The starting design is a helical minibinder of 63 residues, modelled against an HPt domain-containing protein from Aliivibrio. All structures and changes in binding described here come from computation, not experiment.

Target: MINISILEEMFDGDKDILRQLFELYLEEHSTLSDTINEQYKNNKLPELFRTFHTLYGALSNLCEEDILPLIKAIEANAKNHETPPQHSIDSVIAELAKIKQQMTDYLND

Starting design: SSILRILYKYAQRHGDELVERIIEKFEEGASPEEIIEYIEEEAGEDDNDFFRLLIRLLREELQ

Backbone model:
Amino acid sequence: MINISILEEMFDGDKDILRQLFELYLEEHSTLSDTINEQYKNNKLPELFRTFHTLYGALSNLCEEDILPLIKAIEANAKNHETPPQHSIDSVIAELAKIKQQMTDYLND
Amino acid sequence: SSILRILYKYAQRHGDELVERIIEKFEEGASPEEIIEYIEEEAGEDDNDFFRLLIRLLREELQ
């Protein structure tokens, strides 16, 4: 999950700035889970590597606290031409849904 | 400015070299336009929501 309290502190409690960050994320990454599923089902490991490399940076900027080590492990699997475990992919997709819900709730509050 | 304070907090947490150079540009008195150009030149291909946010905030200052 992303740490909204740390993000609010980083932006001096300016809710409008943090809302803008979440809007930008949702615009750029709203189809990310579908992309991951397609790449994984079709064993597109070079594409999966690039997707997870980008995802690591995006979530790091959002002060994500739980899934970054798993994202790095999946990135390494794909780079080494090794198919990541299905349960690892499932965990990332579940976490992306939780993060999207955190942002949606924040934007609707 | 609130942008500069946000940049300091981001650099402290993430240690990003580009962000540190952006801070230096601010401290040297670079204009928002100059900083936007610098970000666009130096961010490269890396997709980064924080830099998109910075550019958006800097453009709002120009209004």
């Amino acid at each position: 999950m992303i740490n909204i309290s740390i993000l609010e502190e980083m932006f001096d409690g300016d809710k409008d700035i943090l809302r803008q960050l979440f809007e930008l994320y949702l615009e750029e990454h709203s189809t990310l889970s579908d992309t991951i599923n397609e790449q994984y089902k079709n064993n597109k490991l070079p594409e999966l590597f690039r997707t997870f490399h980008t995802l690591y940076g995006a979530l790091s900027n959002l002060c994500e606290e739980d899934i970054l080590p798993l994202i790095k492990a999946i990135e390494a699997n794909a780079k080494n031409h090794e198919t990541p475990p299905q349960h690892s992919i499932d965990s990332v997709i579940a976490e992306l849904a939780k993060i999207k819900q955190q942002m949606t709730d924040y934007l609707n509050d | 400015s609130s942008i500069l304070r946000i940049l300091y907090k981001y650099a402290q947490r993430h240690g990003d070299e580009l962000v540190e150079r952006i801070i230096e540009k601010f401290e040297e008195g670079a204009s928002p336009e100059e900083i936007i150009e610098y970000i666009e030149e130096e961010a490269g291909e890396d997709d980064n929501d924080f830099f998109r946010l910075l550019i958006r905030l800097l453009r709002e200052e120009l209004q």

The binder sits on two of its helices. Helix 1 lies over the target's Met10 and Phe11 and pairs basic side chains with target Asp12. Helix 4 covers a hydrophobic strip running from the target's Ile17 to Tyr25, with arginines reaching the glutamates alongside.

## Trial 1: Ile6 to Asn

Binder Ile6, which rests against the target's Phe11 and Ile17, becomes Asn. The mutation is computed to be strongly unfavorable, and the starting design remains the template. The binder can no longer be placed reliably, probably because a polar amide is a poor partner for this greasy patch.

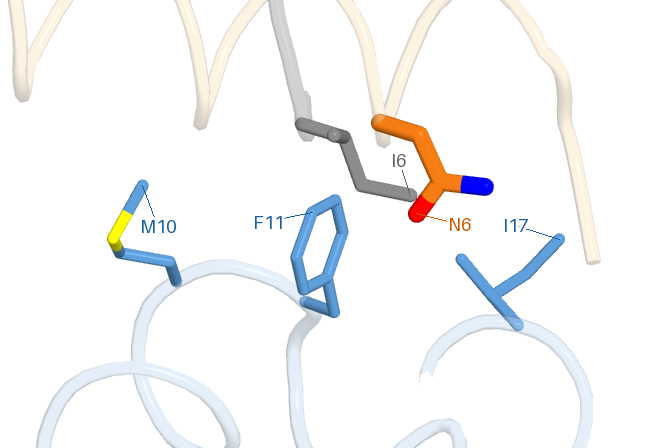
Ile6 to Asn, with the old side chain gray, the new one orange, and the target's Met10, Phe11 and Ile17 blue. The close-ups each come from a single predicted structure, whose polar contacts are dashed; the text goes by what most predictions agree on, which may be fewer bonds.

## Trial 2: Tyr10 to Thr

Binder Tyr10 lies against target Asn61 and hydrogen-bonds to it. Changing it to Thr is computed to be unfavorable, so Tyr stays. Thr only grazes target Met10 and seems too short to reach the asparagine.

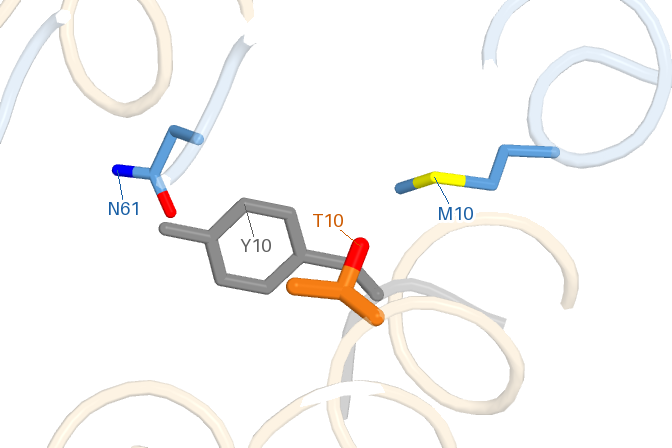
Tyr10 to Thr, beside the target's Met10 and Asn61.

## Trial 3: Ser2 to Lys

Lys replaces binder Ser2, which just brushes target Asp12. This is computed to be favorable and becomes the template. The lysine forms a salt bridge with target Asp14 and leans on target Ile17, while binder Phe50 gains contact with target Phe11. A long aliphatic stem with a charged tip plausibly suits this border between hydrophobic and acidic surface.

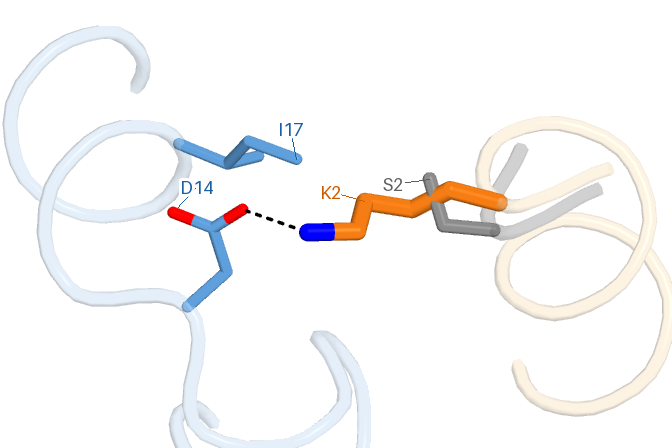
Ser2 to Lys, with the target's Asp14 and Ile17.

## Trial 4: Leu53 to Tyr

Binder Leu53, nestled among the target's Phe11, Ile17, Gln20, Leu21 and Leu24, changes to Tyr. The result is computed to be strongly unfavorable and is discarded. No dependable model of the complex emerges; the pocket is likely too tight and apolar for a phenol ring.

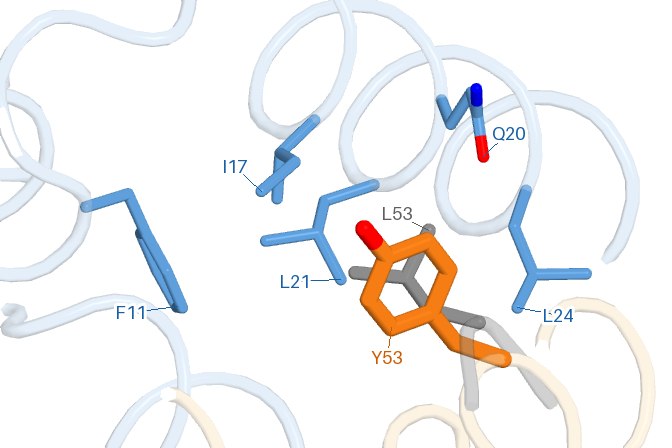
Leu53 to Tyr, among the target's Phe11, Ile17, Gln20, Leu21 and Leu24.

## Trial 5: Lys9 to Arg

Binder Lys9 hydrogen-bonds to the backbone of target Glu9, touches target Met10 and pairs with target Asp12. Arg in its place is computed to be neutral, leaving the template unchanged. It keeps all these interactions and adds some packing against the aspartate, so either long cation appears to serve.

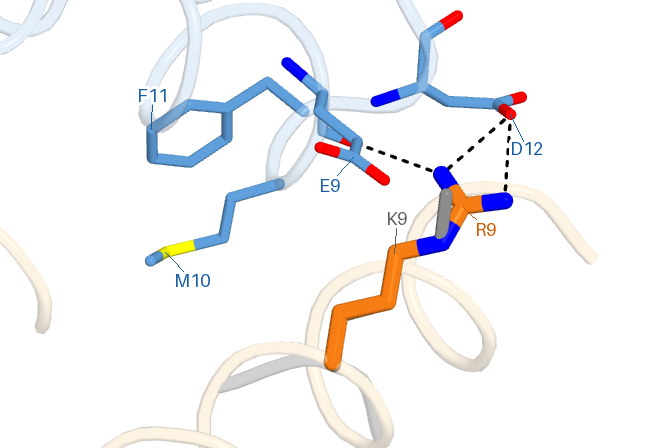
Lys9 to Arg, near the target's Glu9, Met10, Phe11 and Asp12.

## Trial 6: Asp49 to Val

Val replaces binder Asp49, which contacts target Tyr25 and hydrogen-bonds to target His29. The swap is computed to make little difference and is not kept. Val sits against the target's Leu21 and Tyr25, and the added hydrophobic contact may simply offset the lost hydrogen bond.

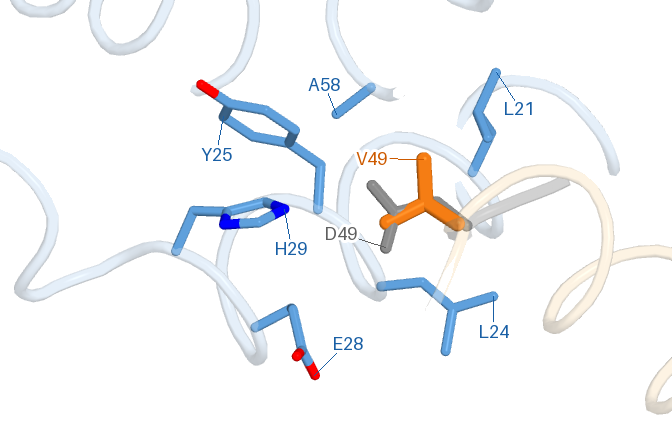
Asp49 to Val, with target residues including Leu21, Tyr25 and His29.

## Trial 7: Glu60 to Gln

Binder Glu60, only marginally in contact with target Gln20, becomes Gln. The mutation is computed to be favorable and joins Lys2 in the template. The new amide hydrogen-bonds to target Gln20, and shedding a negative charge probably also helps against so acidic a partner.

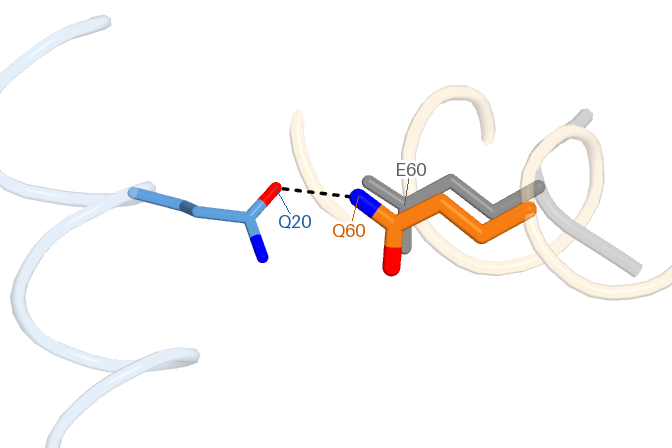
Glu60 to Gln, next to the target's Gln20.

## Trial 8: Phe50 to Leu

In the template, binder Phe50 leans on target Phe11. Leu here is computed to be unfavorable, and Phe is retained. The leucine loses that contact and merely skims target Leu21, suggesting that the ring's reach matters.

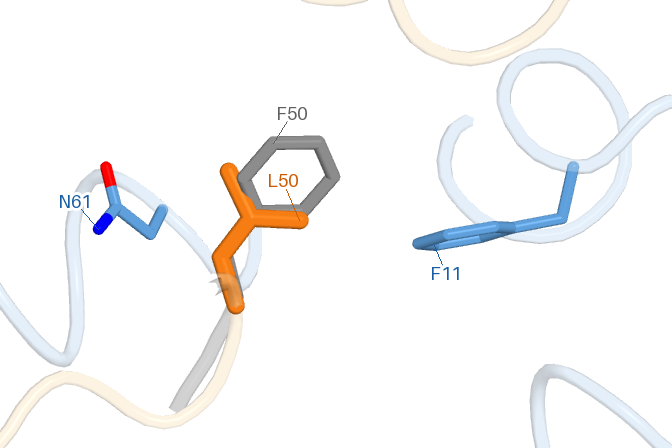
Phe50 to Leu, with the target's Phe11 and Asn61.

## Trial 9: Asp49 to Met and Leu57 to Tyr

Binder Asp49, against the target's Tyr25 and His29, becomes Met, while binder Leu57, against target Ile17, becomes Tyr. Together they are computed to be strongly unfavorable, and neither is kept. Met spreads over the target's Leu21, Leu24, Tyr25 and Ala58, and the new Tyr still meets target Ile17. However, binder Lys2 leaves that isoleucine, and binder Arg56 loses its salt bridge to target Glu23. Crowding by the tyrosine is plausible, but the two effects cannot be separated.

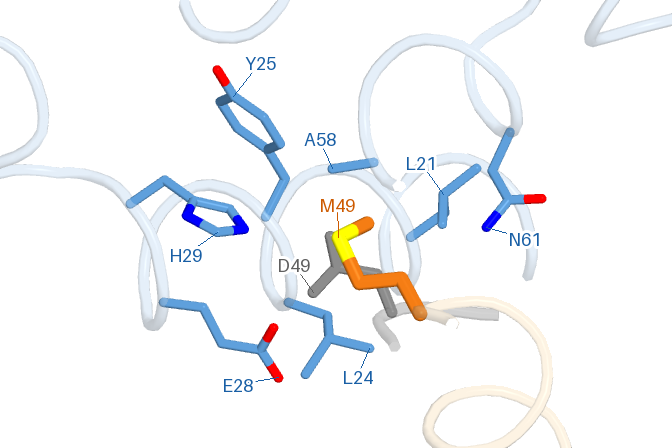
Asp49 to Met, with target residues including Leu21, Leu24, Tyr25 and Ala58.

## Trial 10: Lys9 to Arg

With Gln60 now in the binder, Arg again replaces Lys9, the partner of the target's Glu9, Met10 and Asp12. The change is computed to be neutral, and Lys stays. Arg reproduces the same contacts, so its guanidinium apparently offers nothing extra.

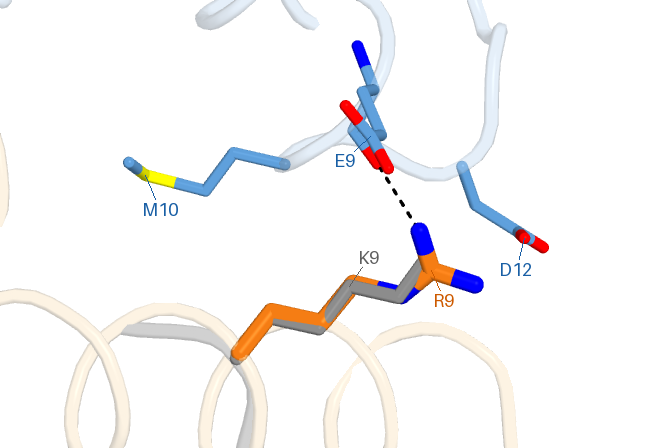
Lys9 to Arg, beside the target's Glu9, Met10 and Asp12.

## Trial 11: Arg52 to His

Binder Arg52 lies across the target's Leu24 and Glu28, forming a salt bridge with the latter. Mutation to His is computed to be unfavorable and is dropped. Only the leucine contact survives, presumably because His is too short and too seldom charged to hold the glutamate.

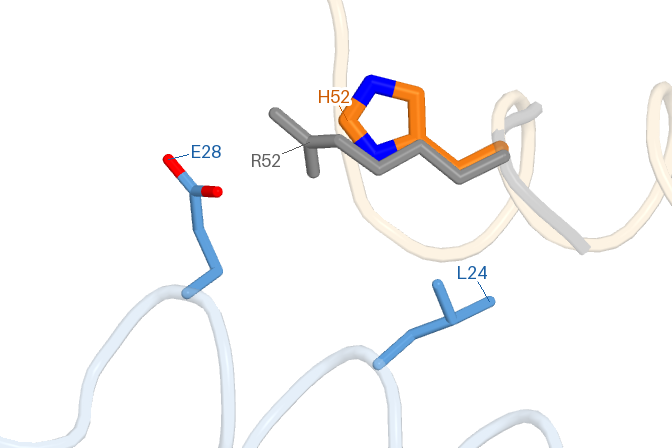
Arg52 to His, with the target's Leu24 and Glu28.

## Trial 12: Ile6 to Trp

Trp takes the place of binder Ile6, which in this template rests on target Phe11. This is computed to be strongly unfavorable, so Ile remains. The indole touches the target's Phe11 and Ile17 and hydrogen-bonds to its Asp12 and Phe11 backbone. Yet the binder's Lys2 and Leu53 both lose target Ile17, and binder Gln60 loses its hydrogen bond. The bulky ring seems to gain contacts at the expense of the wider interface.

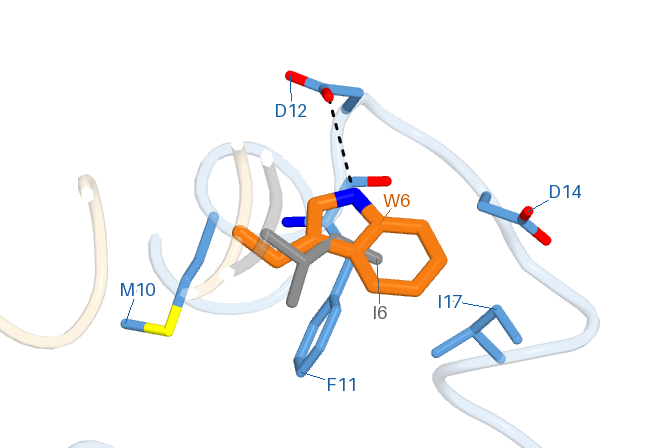
Ile6 to Trp, with target residues including Phe11, Asp12 and Ile17.

## Trial 13: Arg56 to His

Binder Arg56, which runs along target Gln20 and pairs with target Glu23, becomes His. The substitution is computed to be unfavorable, and the template stands. His contacts and hydrogen-bonds to the glutamine, but that apparently does not repay the lost salt bridge.

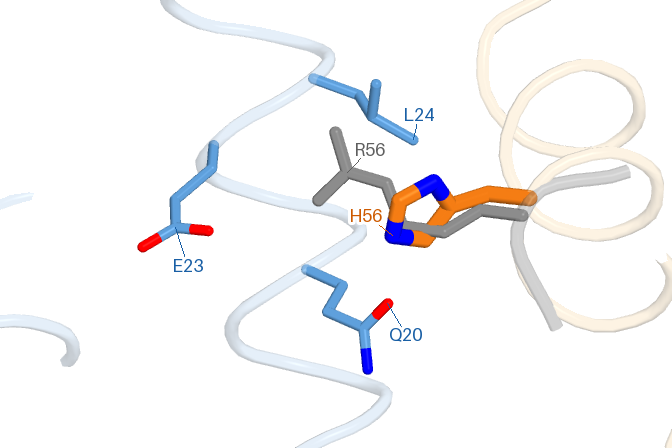
Arg56 to His, near the target's Gln20, Glu23 and Leu24.

## Trial 14: Ile6 to Phe

Binder Ile6, against target Phe11, now changes to Phe. The mutation is computed to be unfavorable and is set aside. The ring keeps that contact, but binder Phe50 comes off target Phe11 and binder Tyr10 off target Met10. Taken with Asn and Trp, this suggests a site for a side chain both apolar and compact.

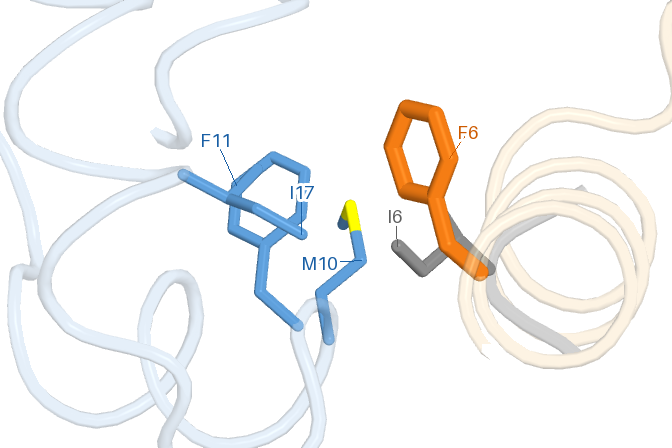
Ile6 to Phe, with the target's Met10, Phe11 and Ile17.

## Trial 15: Tyr10 to His and Asp49 to Leu

Binder Tyr10, touching target Met10 and hydrogen-bonded to target Asn61, becomes His, and binder Asp49, against the target's Tyr25 and His29, becomes Leu. The pair is computed to be favorable, and both enter the template. His preserves the hydrogen bond that Thr lost, while Leu settles among the target's Leu21, Leu24, Tyr25 and Leu62. New salt bridges join binder Arg13 to target Glu65 and binder Arg52 to target Glu27. Fuller hydrophobic burial may contribute, but neither mutation is tested alone.

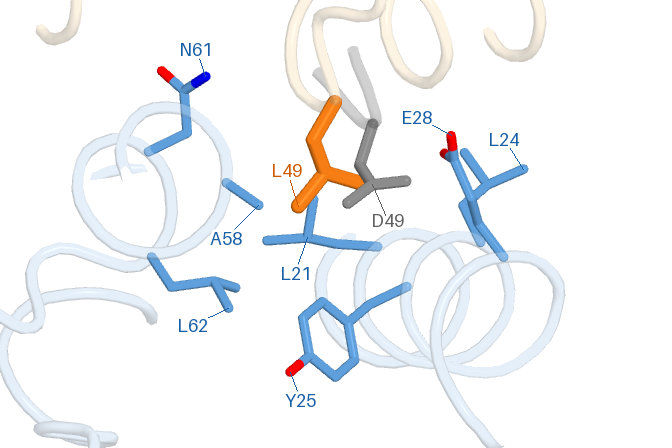
Asp49 to Leu, with target residues including Leu21, Leu24, Tyr25 and Leu62.

## Trial 16: Lys9 to Arg and Asn48 to Ser

Arg replaces binder Lys9, still on the target's Glu9, Met10 and Asp12, and Ser replaces binder Asn48, a loop residue hydrogen-bonded to target Asn61. The combination is computed to be roughly neutral and is not adopted. Arg keeps the lysine's contacts, Ser scarcely reaches the asparagine, and binder Arg13 loses its salt bridge. The contacts do not explain why these losses cost so little.

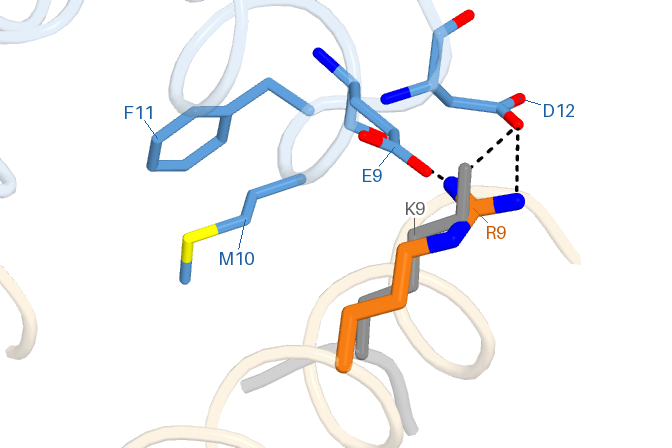
Lys9 to Arg, alongside the target's Glu9, Met10, Phe11 and Asp12.

## The final design

The best design is that of trial 15, carrying Ser2 to Lys, Tyr10 to His, Asp49 to Leu and Glu60 to Gln. It is computed to be far more favorable than the start, with a confidently modelled interface.

Final design: SKILRILYKHAQRHGDELVERIIEKFEEGASPEEIIEYIEEEAGEDDNLFFRLLIRLLRQELQ

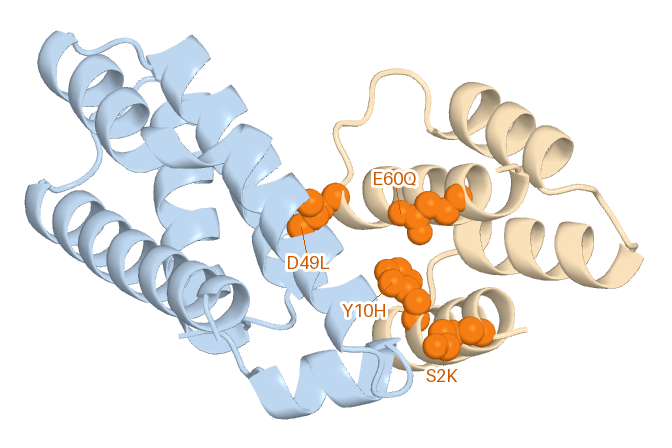
The final complex, with the target pale blue, the binder pale orange, and side chains that differ from the start as orange spheres.

The predictions favor a closely fitted hydrophobic center over the target's Phe11, Ile17, Leu21 and Leu24, built from the binder's compact Ile6 and Leu53 and supported by its Leu57. At binder position 50, Phe does better than Leu. Binder Leu49 extends the patch and is favored in combination with His10, which keeps a hydrogen bond to target Asn61.

Around that center, the predictions favor long, positive binder side chains: Lys2 for target Asp14, Lys or Arg at position 9 for target Asp12, Arg52 for the target's Glu27 and Glu28, and Arg56 for target Glu23. At binder position 60, a neutral amide is preferred to an acid. They argue against a small polar residue or an aromatic ring at position 6, Tyr at 53, Met49 combined with Tyr57, a side chain as short as Thr at 10, and trading the arginine at 52 or 56 for His.